# Minibinder swaps against the N-terminal Ras-GEF domain of C. elegans Rap guanine nucleotide exchange factor

Target sequence: CGQVLIKGKPDKLIHHLVDERDHNVDPHYVDDFLLTYRVFIRDPTTIFEKLMLWFADSIYRDKVARLVLLWVNNHFNDFETNDEMWNLLERFEGALERDGMHSQLSLLNIACSVK

Starting minibinder: NEELIFMLRRDIAALESGEPLGEEGMTRLYNTLRAASRFLTARYGEPMYRRRKAFFQKDPDADETKRFLEAALAVAQ

In silico complex, binder last:
């Protein structure tokens, strides 16, 4: 009983979220990850913080924005019930505005408002 | 569906062992969880998907995760 015991880091699983080569072969990876990650990752802020770091990299920026939108649209409870995740989302919204990504920011605000 | 059955039995045994999962073990369990979830949704439709979403959102422990895989195995056999 108890949590699934982990002796390694889930770094490859998380990195795969932004790996462009694998999305053509496995289009459901992100959706499936966001559904199941709680089995072996108990603190979702570890995922979001890595996404924030990748957001600074232009190679990953658009993918990260799409991923966060998907997370909010399909798993809003992860943000609604967790103040730390909500604060990270607000910081991400600020980053979108700062970088001039107004289309993505608008979609994200709409996703949050319909909840 | 012999491949799914093999995956389920492998990870049920891994969860029963209590041995900590390394990086490869996590990847294998992740792939089994997603395959089982998609199998059950394909067979039973949208209401089953909503039930599984609720299950995963409650932070299942190792025993609960094993029981999910066992339920999928029972359907697959």
């Amino acid at each position: 009983c108890g949590q699934v015991l982990i002796k390694g880091k889930p770094d490859k699983l998380i990195h795969h979220l932004v790996d462009e080569r694998d999305h053509n072969v496995d289009p459901h990876y992100v959706d499936d990850f966001l559904l199941t990650y709680r089995v072996f990752i108990r603190d979702p802020t570890t995922i979001f913080e890595k996404l924030m770091l990748w957001f600074a990299d232009s190679i990953y920026r658009d993918k990260v924005a799409r991923l966060v939108l998907l997370w909010v649209n399909n798993h809003f409870n992860d943000f609604e019930t967790n103040d730390e995740m909500w604060n990270l989302l607000e910081r991400f919204e600020g980053a979108l505005e700062r970088d001039g990504m107004h289309s993505q920011l608008s979609l994200l605000n709409i996703a949050c408002s319909v909840k | 569906n012999e491949e799914l059955i093999f995956m389920l039995r492998r990870d049920i045994a891994a969860l029963e062992s209590g041995e900590p999962l390394g990086e490869e073990g996590m990847t294998r369990l992740y792939n089994t969880l997603r395959a089982a979830s998609r199998f059950l949704t394909a067979r039973y439709g949208e209401p089953m998907y909503r039930r599984r979403k609720a299950f995963f959102q409650k932070d299942p422990d190792a025993d609960e995760t094993k029981r999910f895989l066992e339920a999928a195995l029972a359907v697959a056999q």

However plausible they look, all the structures and binding effects here are computed, not measured.

## R34L

Under R34L, the interface is predicted to become far weaker. R34, on binder helix 2, forms salt bridges with target D26 and D32, and with leucine there the binder has no reliable placement. A greasy side chain probably suits this acidic patch poorly.

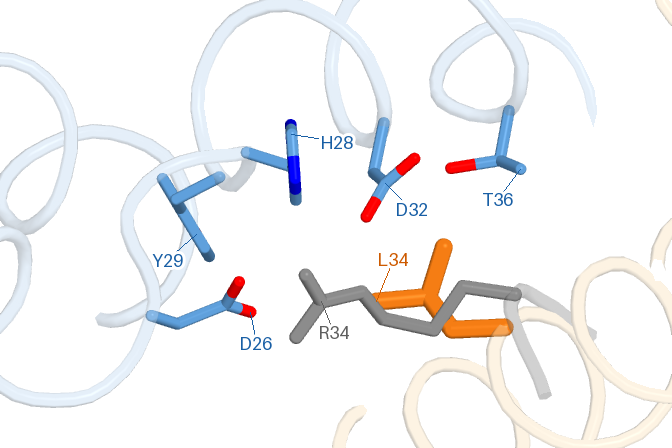
R34L with target D26, H28 and D32, showing the old side chain in gray, the new in orange and target residues in blue. Here and below, any dashes link polar atoms that lie close in one sampled model; some don't hold up in repeat predictions, and the text doesn't count them.

## A62Y

Honestly, the A62Y mutant looks like a big step backward in the prediction. A62, on binder helix 4, touches target V4 and shares a backbone hydrogen bond with target G2. Tyrosine reaches target L5 and I6 instead, while binder L15 and L21 lose hold of target V4. The ring seems to displace its neighbors.

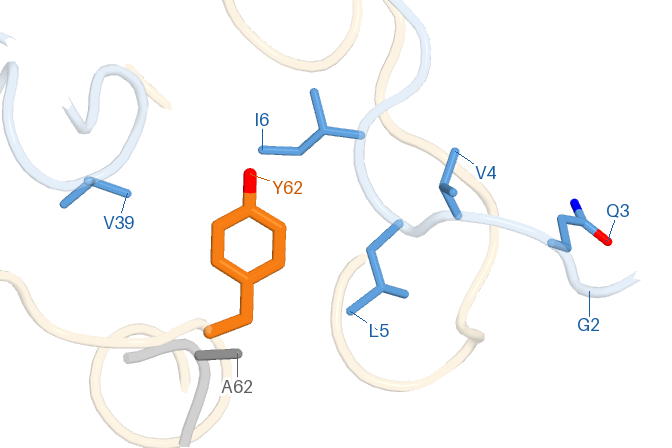
A62Y with target G2, V4, L5 and I6.

## P20F

The P20F variant's predicted affinity stays about level with the starting design. Both proline and phenylalanine in this binder loop rest against target L5 and K7, so the aromatic ring finds no new partner. Proline stays.

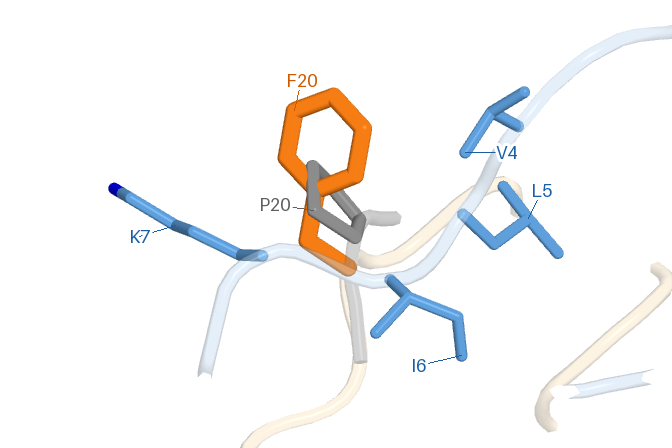
P20F beside target L5 and K7.

## Y30K

Binding after Y30K is predicted to be far weaker. Y30, on binder helix 2, nestles among target L13, Y29, D32, F33 and F40, hydrogen bonding to the backbone of target Y29 and F33. The lysine mutant cannot be placed with confidence, presumably because this largely hydrophobic pocket prefers a ring to a flexible, charged chain.

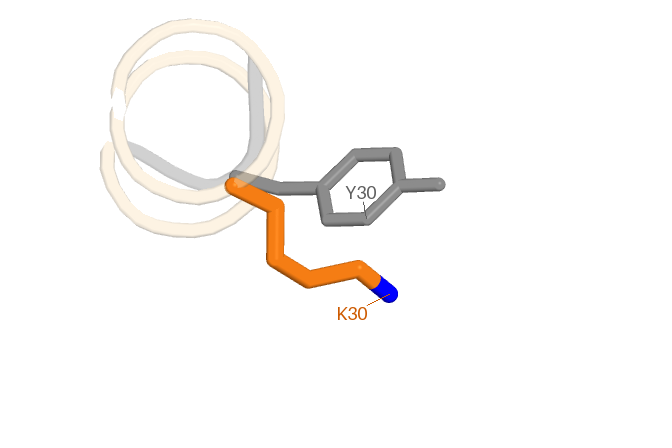
Y30K, with the old binder overlaid on the new pose.

## Y30F/R34S

With Y30F/R34S, the binder may well bind more avidly, according to the prediction, and this becomes the best design so far. Binder F30 keeps tyrosine's packing partners without its hydrogen bonds. Binder S34 still touches target D32 but gives up the salt bridges.

Neither swap is tested alone, so they share the credit. Together they suggest that the ring matters more than the hydroxyl, and that lost salt bridges may not be the whole story behind R34L.

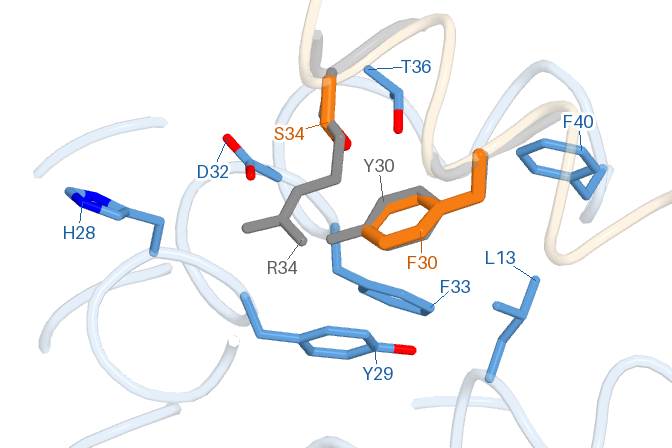
Y30F/R34S with target L13, Y29, D32, F33 and F40.

## A62Q/T65N

Under A62Q/T65N, the modelled interface becomes far weaker than in the best design so far. On binder helix 4, A62 sits against target G2 and V4, while T65 only grazes target V4 and V39. No trustworthy complex emerges for the mutant. Crowding at binder position 62 would fit A62Y, but T65N could contribute too.

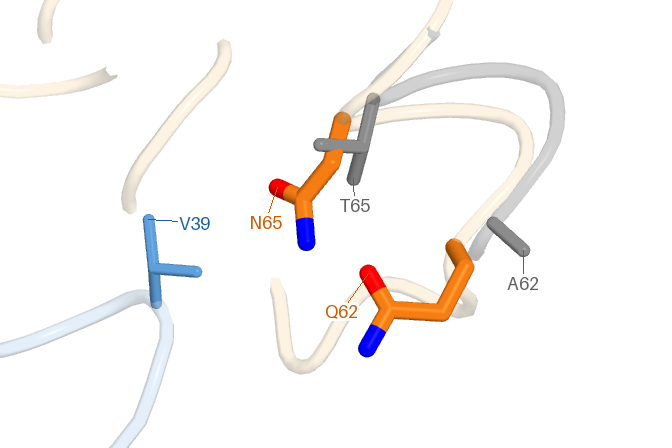
A62Q/T65N near target V39, with the old binder superimposed on the new pose.

## M26F/Q57K

Honestly, the M26F/Q57K mutant looks like a wash in the model. M26, on binder helix 2, lies against target I6, G8, K9, P10 and F40. Phenylalanine trades target I6 and K9 for K7, apparently a fair hydrophobic substitute. Position 57, on binder helix 3, only skims target R38 and N77 with either residue. Neither swap is kept.

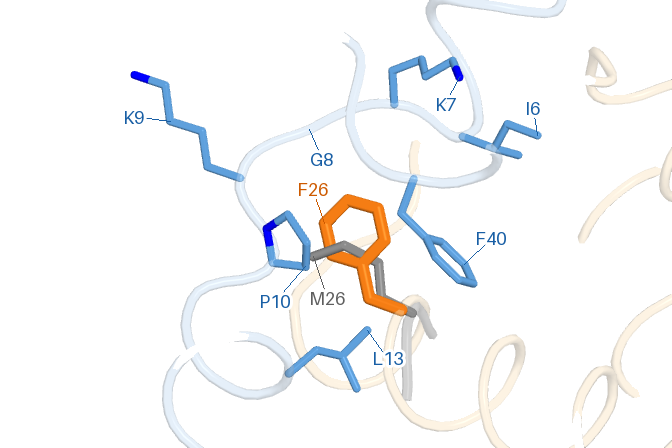
M26F with target K7, G8, P10 and F40.

## P20E

The P20E variant's computed affinity stays roughly level with the best design so far. Glutamate keeps the binder loop against target L5 and K7 but forms no salt bridge with that lysine. The position seems fairly indifferent to side-chain chemistry, and proline remains.

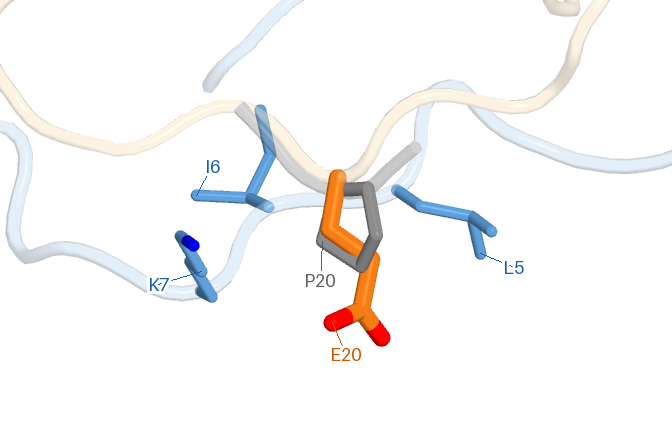
P20E alongside target L5, I6 and K7.

## M26W/D59R

Binding after M26W/D59R is expected to be slightly weaker, and the pair is dropped. Tryptophan leaves target G8 and K9 and reaches target K12 and L13. In the loop after binder helix 3, arginine replaces a salt bridge to target R38 with packing on that residue and hydrogen bonds to the backbone of target I41 and R42. Either tryptophan's bulk or the neighboring positive charges could explain the small cost.

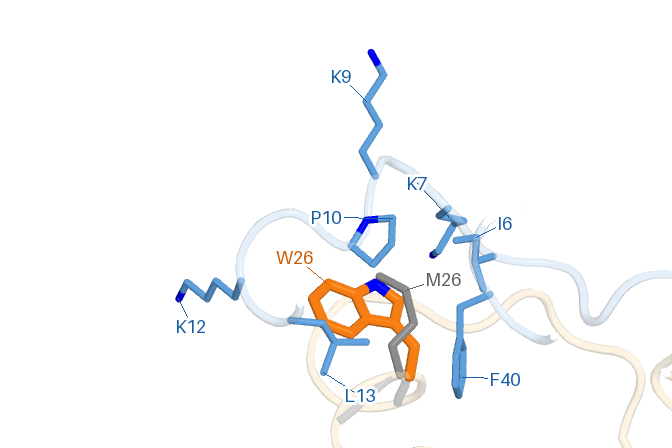
M26W with target I6, P10, K12, L13 and F40.

## D59A

With D59A, the binder is predicted to bind more avidly, making this the best design so far. Alanine gives up the salt bridge to target R38 and hardly reaches the target at all. Nearby, however, binder P60 now meets target V39, and binder Q57 meets target N77. The loop may settle better without aspartate, with the added packing outweighing the charge pair.

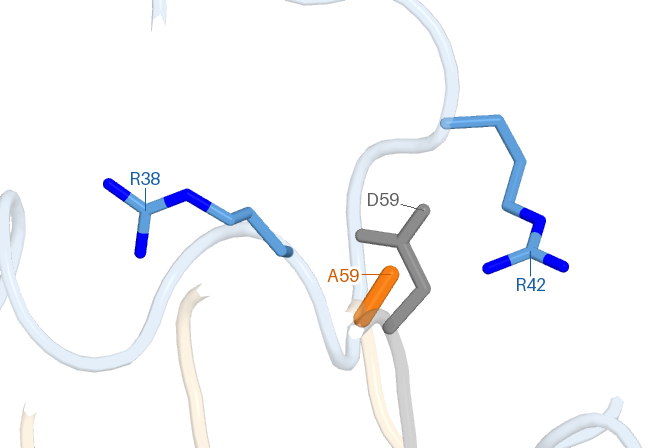
D59A near target R38 and R42.

## A62W

Under A62W, the interface is expected to become slightly weaker, so alanine stays. Tryptophan keeps the backbone hydrogen bond to target G2 and reaches target L5 and I6, but binder L15 and L21 again lose target V4. Keeping that bond may be why it costs less than tyrosine, although the two swaps sit in different backgrounds.

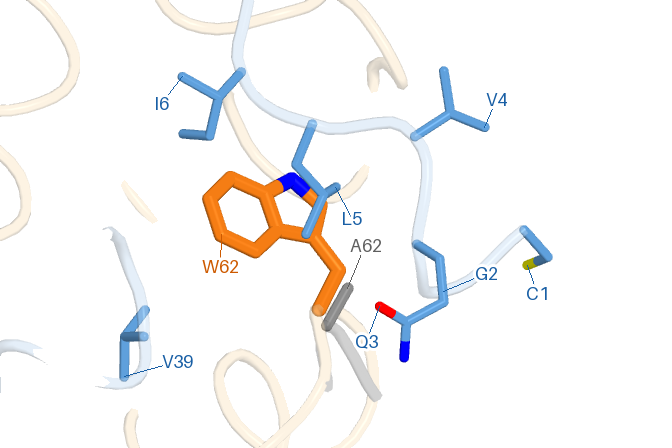
A62W with target G2, V4, L5 and I6.

## T65V/V75I

Honestly, the T65V/V75I mutant looks like a wash for predicted binding. Both swaps are on binder helix 4. Valine at 65 turns a glancing contact with target V39 into proper packing, while position 75 has no consistent target partner either way. Losses elsewhere, including binder D61 against target G2, may offset the gain. Neither swap carries forward.

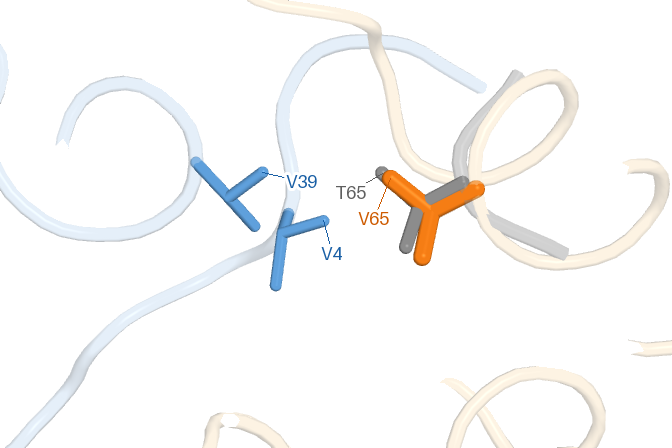
T65V beside target V4 and V39.

## P20E/Q57E

The P20E/Q57E variant's modelled affinity stays about level with the best design so far. Binder E20 again lies against target L5 and K7. Binder position 57 exchanges its hydrogen bond and packing with target N77 for a hydrogen bond to target H75. That looks like an even trade of polar partners, and the pair is set aside.

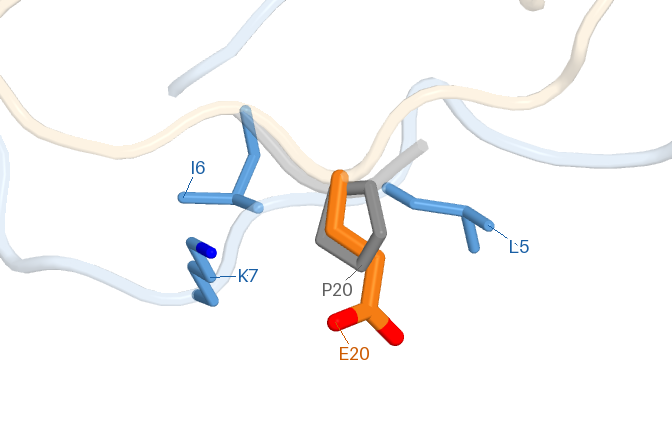
P20E with target L5, I6 and K7.

## K53V

Binding after K53V is computed to be about the same, and lysine stays. K53, on binder helix 3, leans on target L35 and hydrogen bonds to the backbone of target N74. Valine loses that bond but touches target L35 and H75, suggesting that nonpolar contact is enough here.

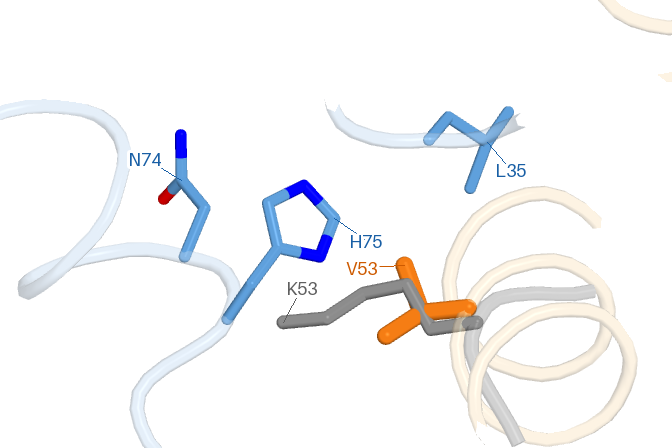
K53V near target L35, N74 and H75.

## R52I

With R52I, the prediction is that the binder may well bind slightly more avidly, and this becomes the best design so far. R52, on binder helix 3, only brushes target L35, whereas isoleucine settles against it. A branched hydrocarbon is plausibly a better neighbor for leucine than a long, charged side chain. The gain comes even though binder R38 loses its hydrogen bond to target H28.

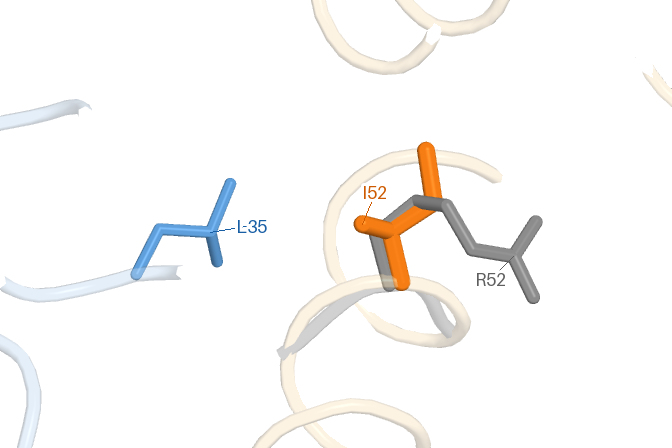
R52I beside target L35.

## L21F

Under L21F, the predicted interface becomes neither stronger nor weaker, so leucine remains. This binder loop residue keeps its backbone hydrogen bonds to target L5, K7 and G8, and still touches target V4, though it loses target I6. The backbone pairing probably does much of the work.

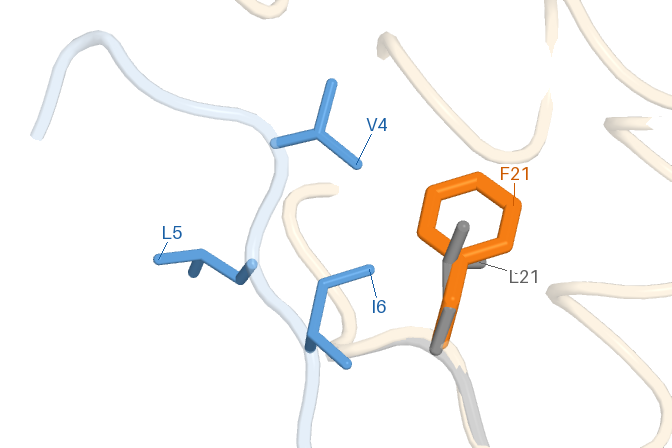
L21F with target V4, L5 and I6.

## M26V/D61S

Honestly, the M26V/D61S mutant looks like another wash in the prediction. The shorter valine leaves target G8, K9 and P10 but touches target I6, L13 and F40, all suitable hydrophobic partners. In the loop before binder helix 4, serine only grazes target G2, where aspartate rests against it. Neither swap is kept.

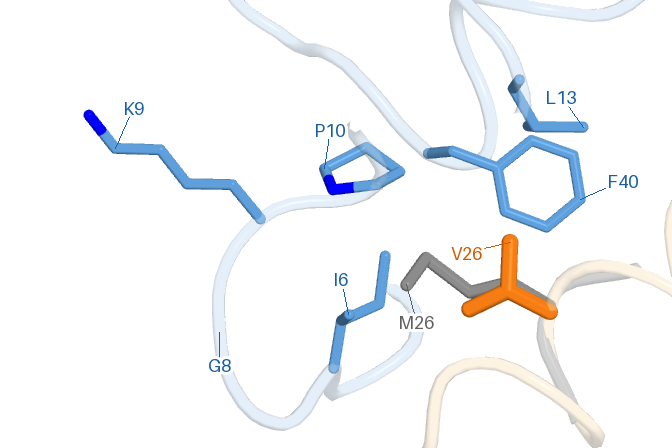
M26V with target I6, P10, L13 and F40.

## What this target wants from a binder

The best design overall carries Y30F/R34S/R52I/D59A. It is predicted to bind far better than the start, with a confidently modelled interface.

Final sequence: NEELIFMLRRDIAALESGEPLGEEGMTRLFNTLSAASRFLTARYGEPMYRRIKAFFQKAPDADETKRFLEAALAVAQ

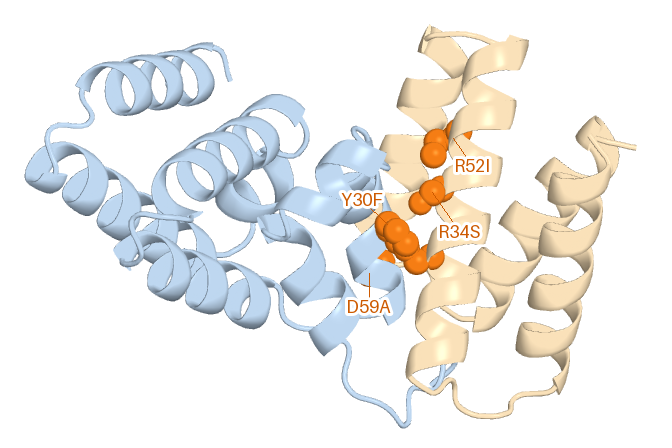
The whole final complex, with the target pale blue, the binder pale orange and side chains that differ from the start as orange spheres.

The predictions favor a hydrophobic center. Binder position 30 wants an aromatic ring for the pocket lined by target L13, Y29, F33 and F40. Binder L33 and F56 cover target T36 and V39, though neither is varied here. Binder position 26 appears to accept methionine, phenylalanine or valine, and isoleucine at 52 adds a little against target L35.

At the edges, the predictions favor backbone pairing with the target's N-terminal loop, through binder L21 and A62, and alanine over aspartate at binder position 59. Serine at binder position 34 works alongside F30, with binder R38 still forming a salt bridge to target D32. Binder positions 20 and 53 tolerate the swaps tried.

In the binder, the predictions argue against lysine at 30, leucine at 34 facing the acidic patch, and bulky replacements for alanine at 62.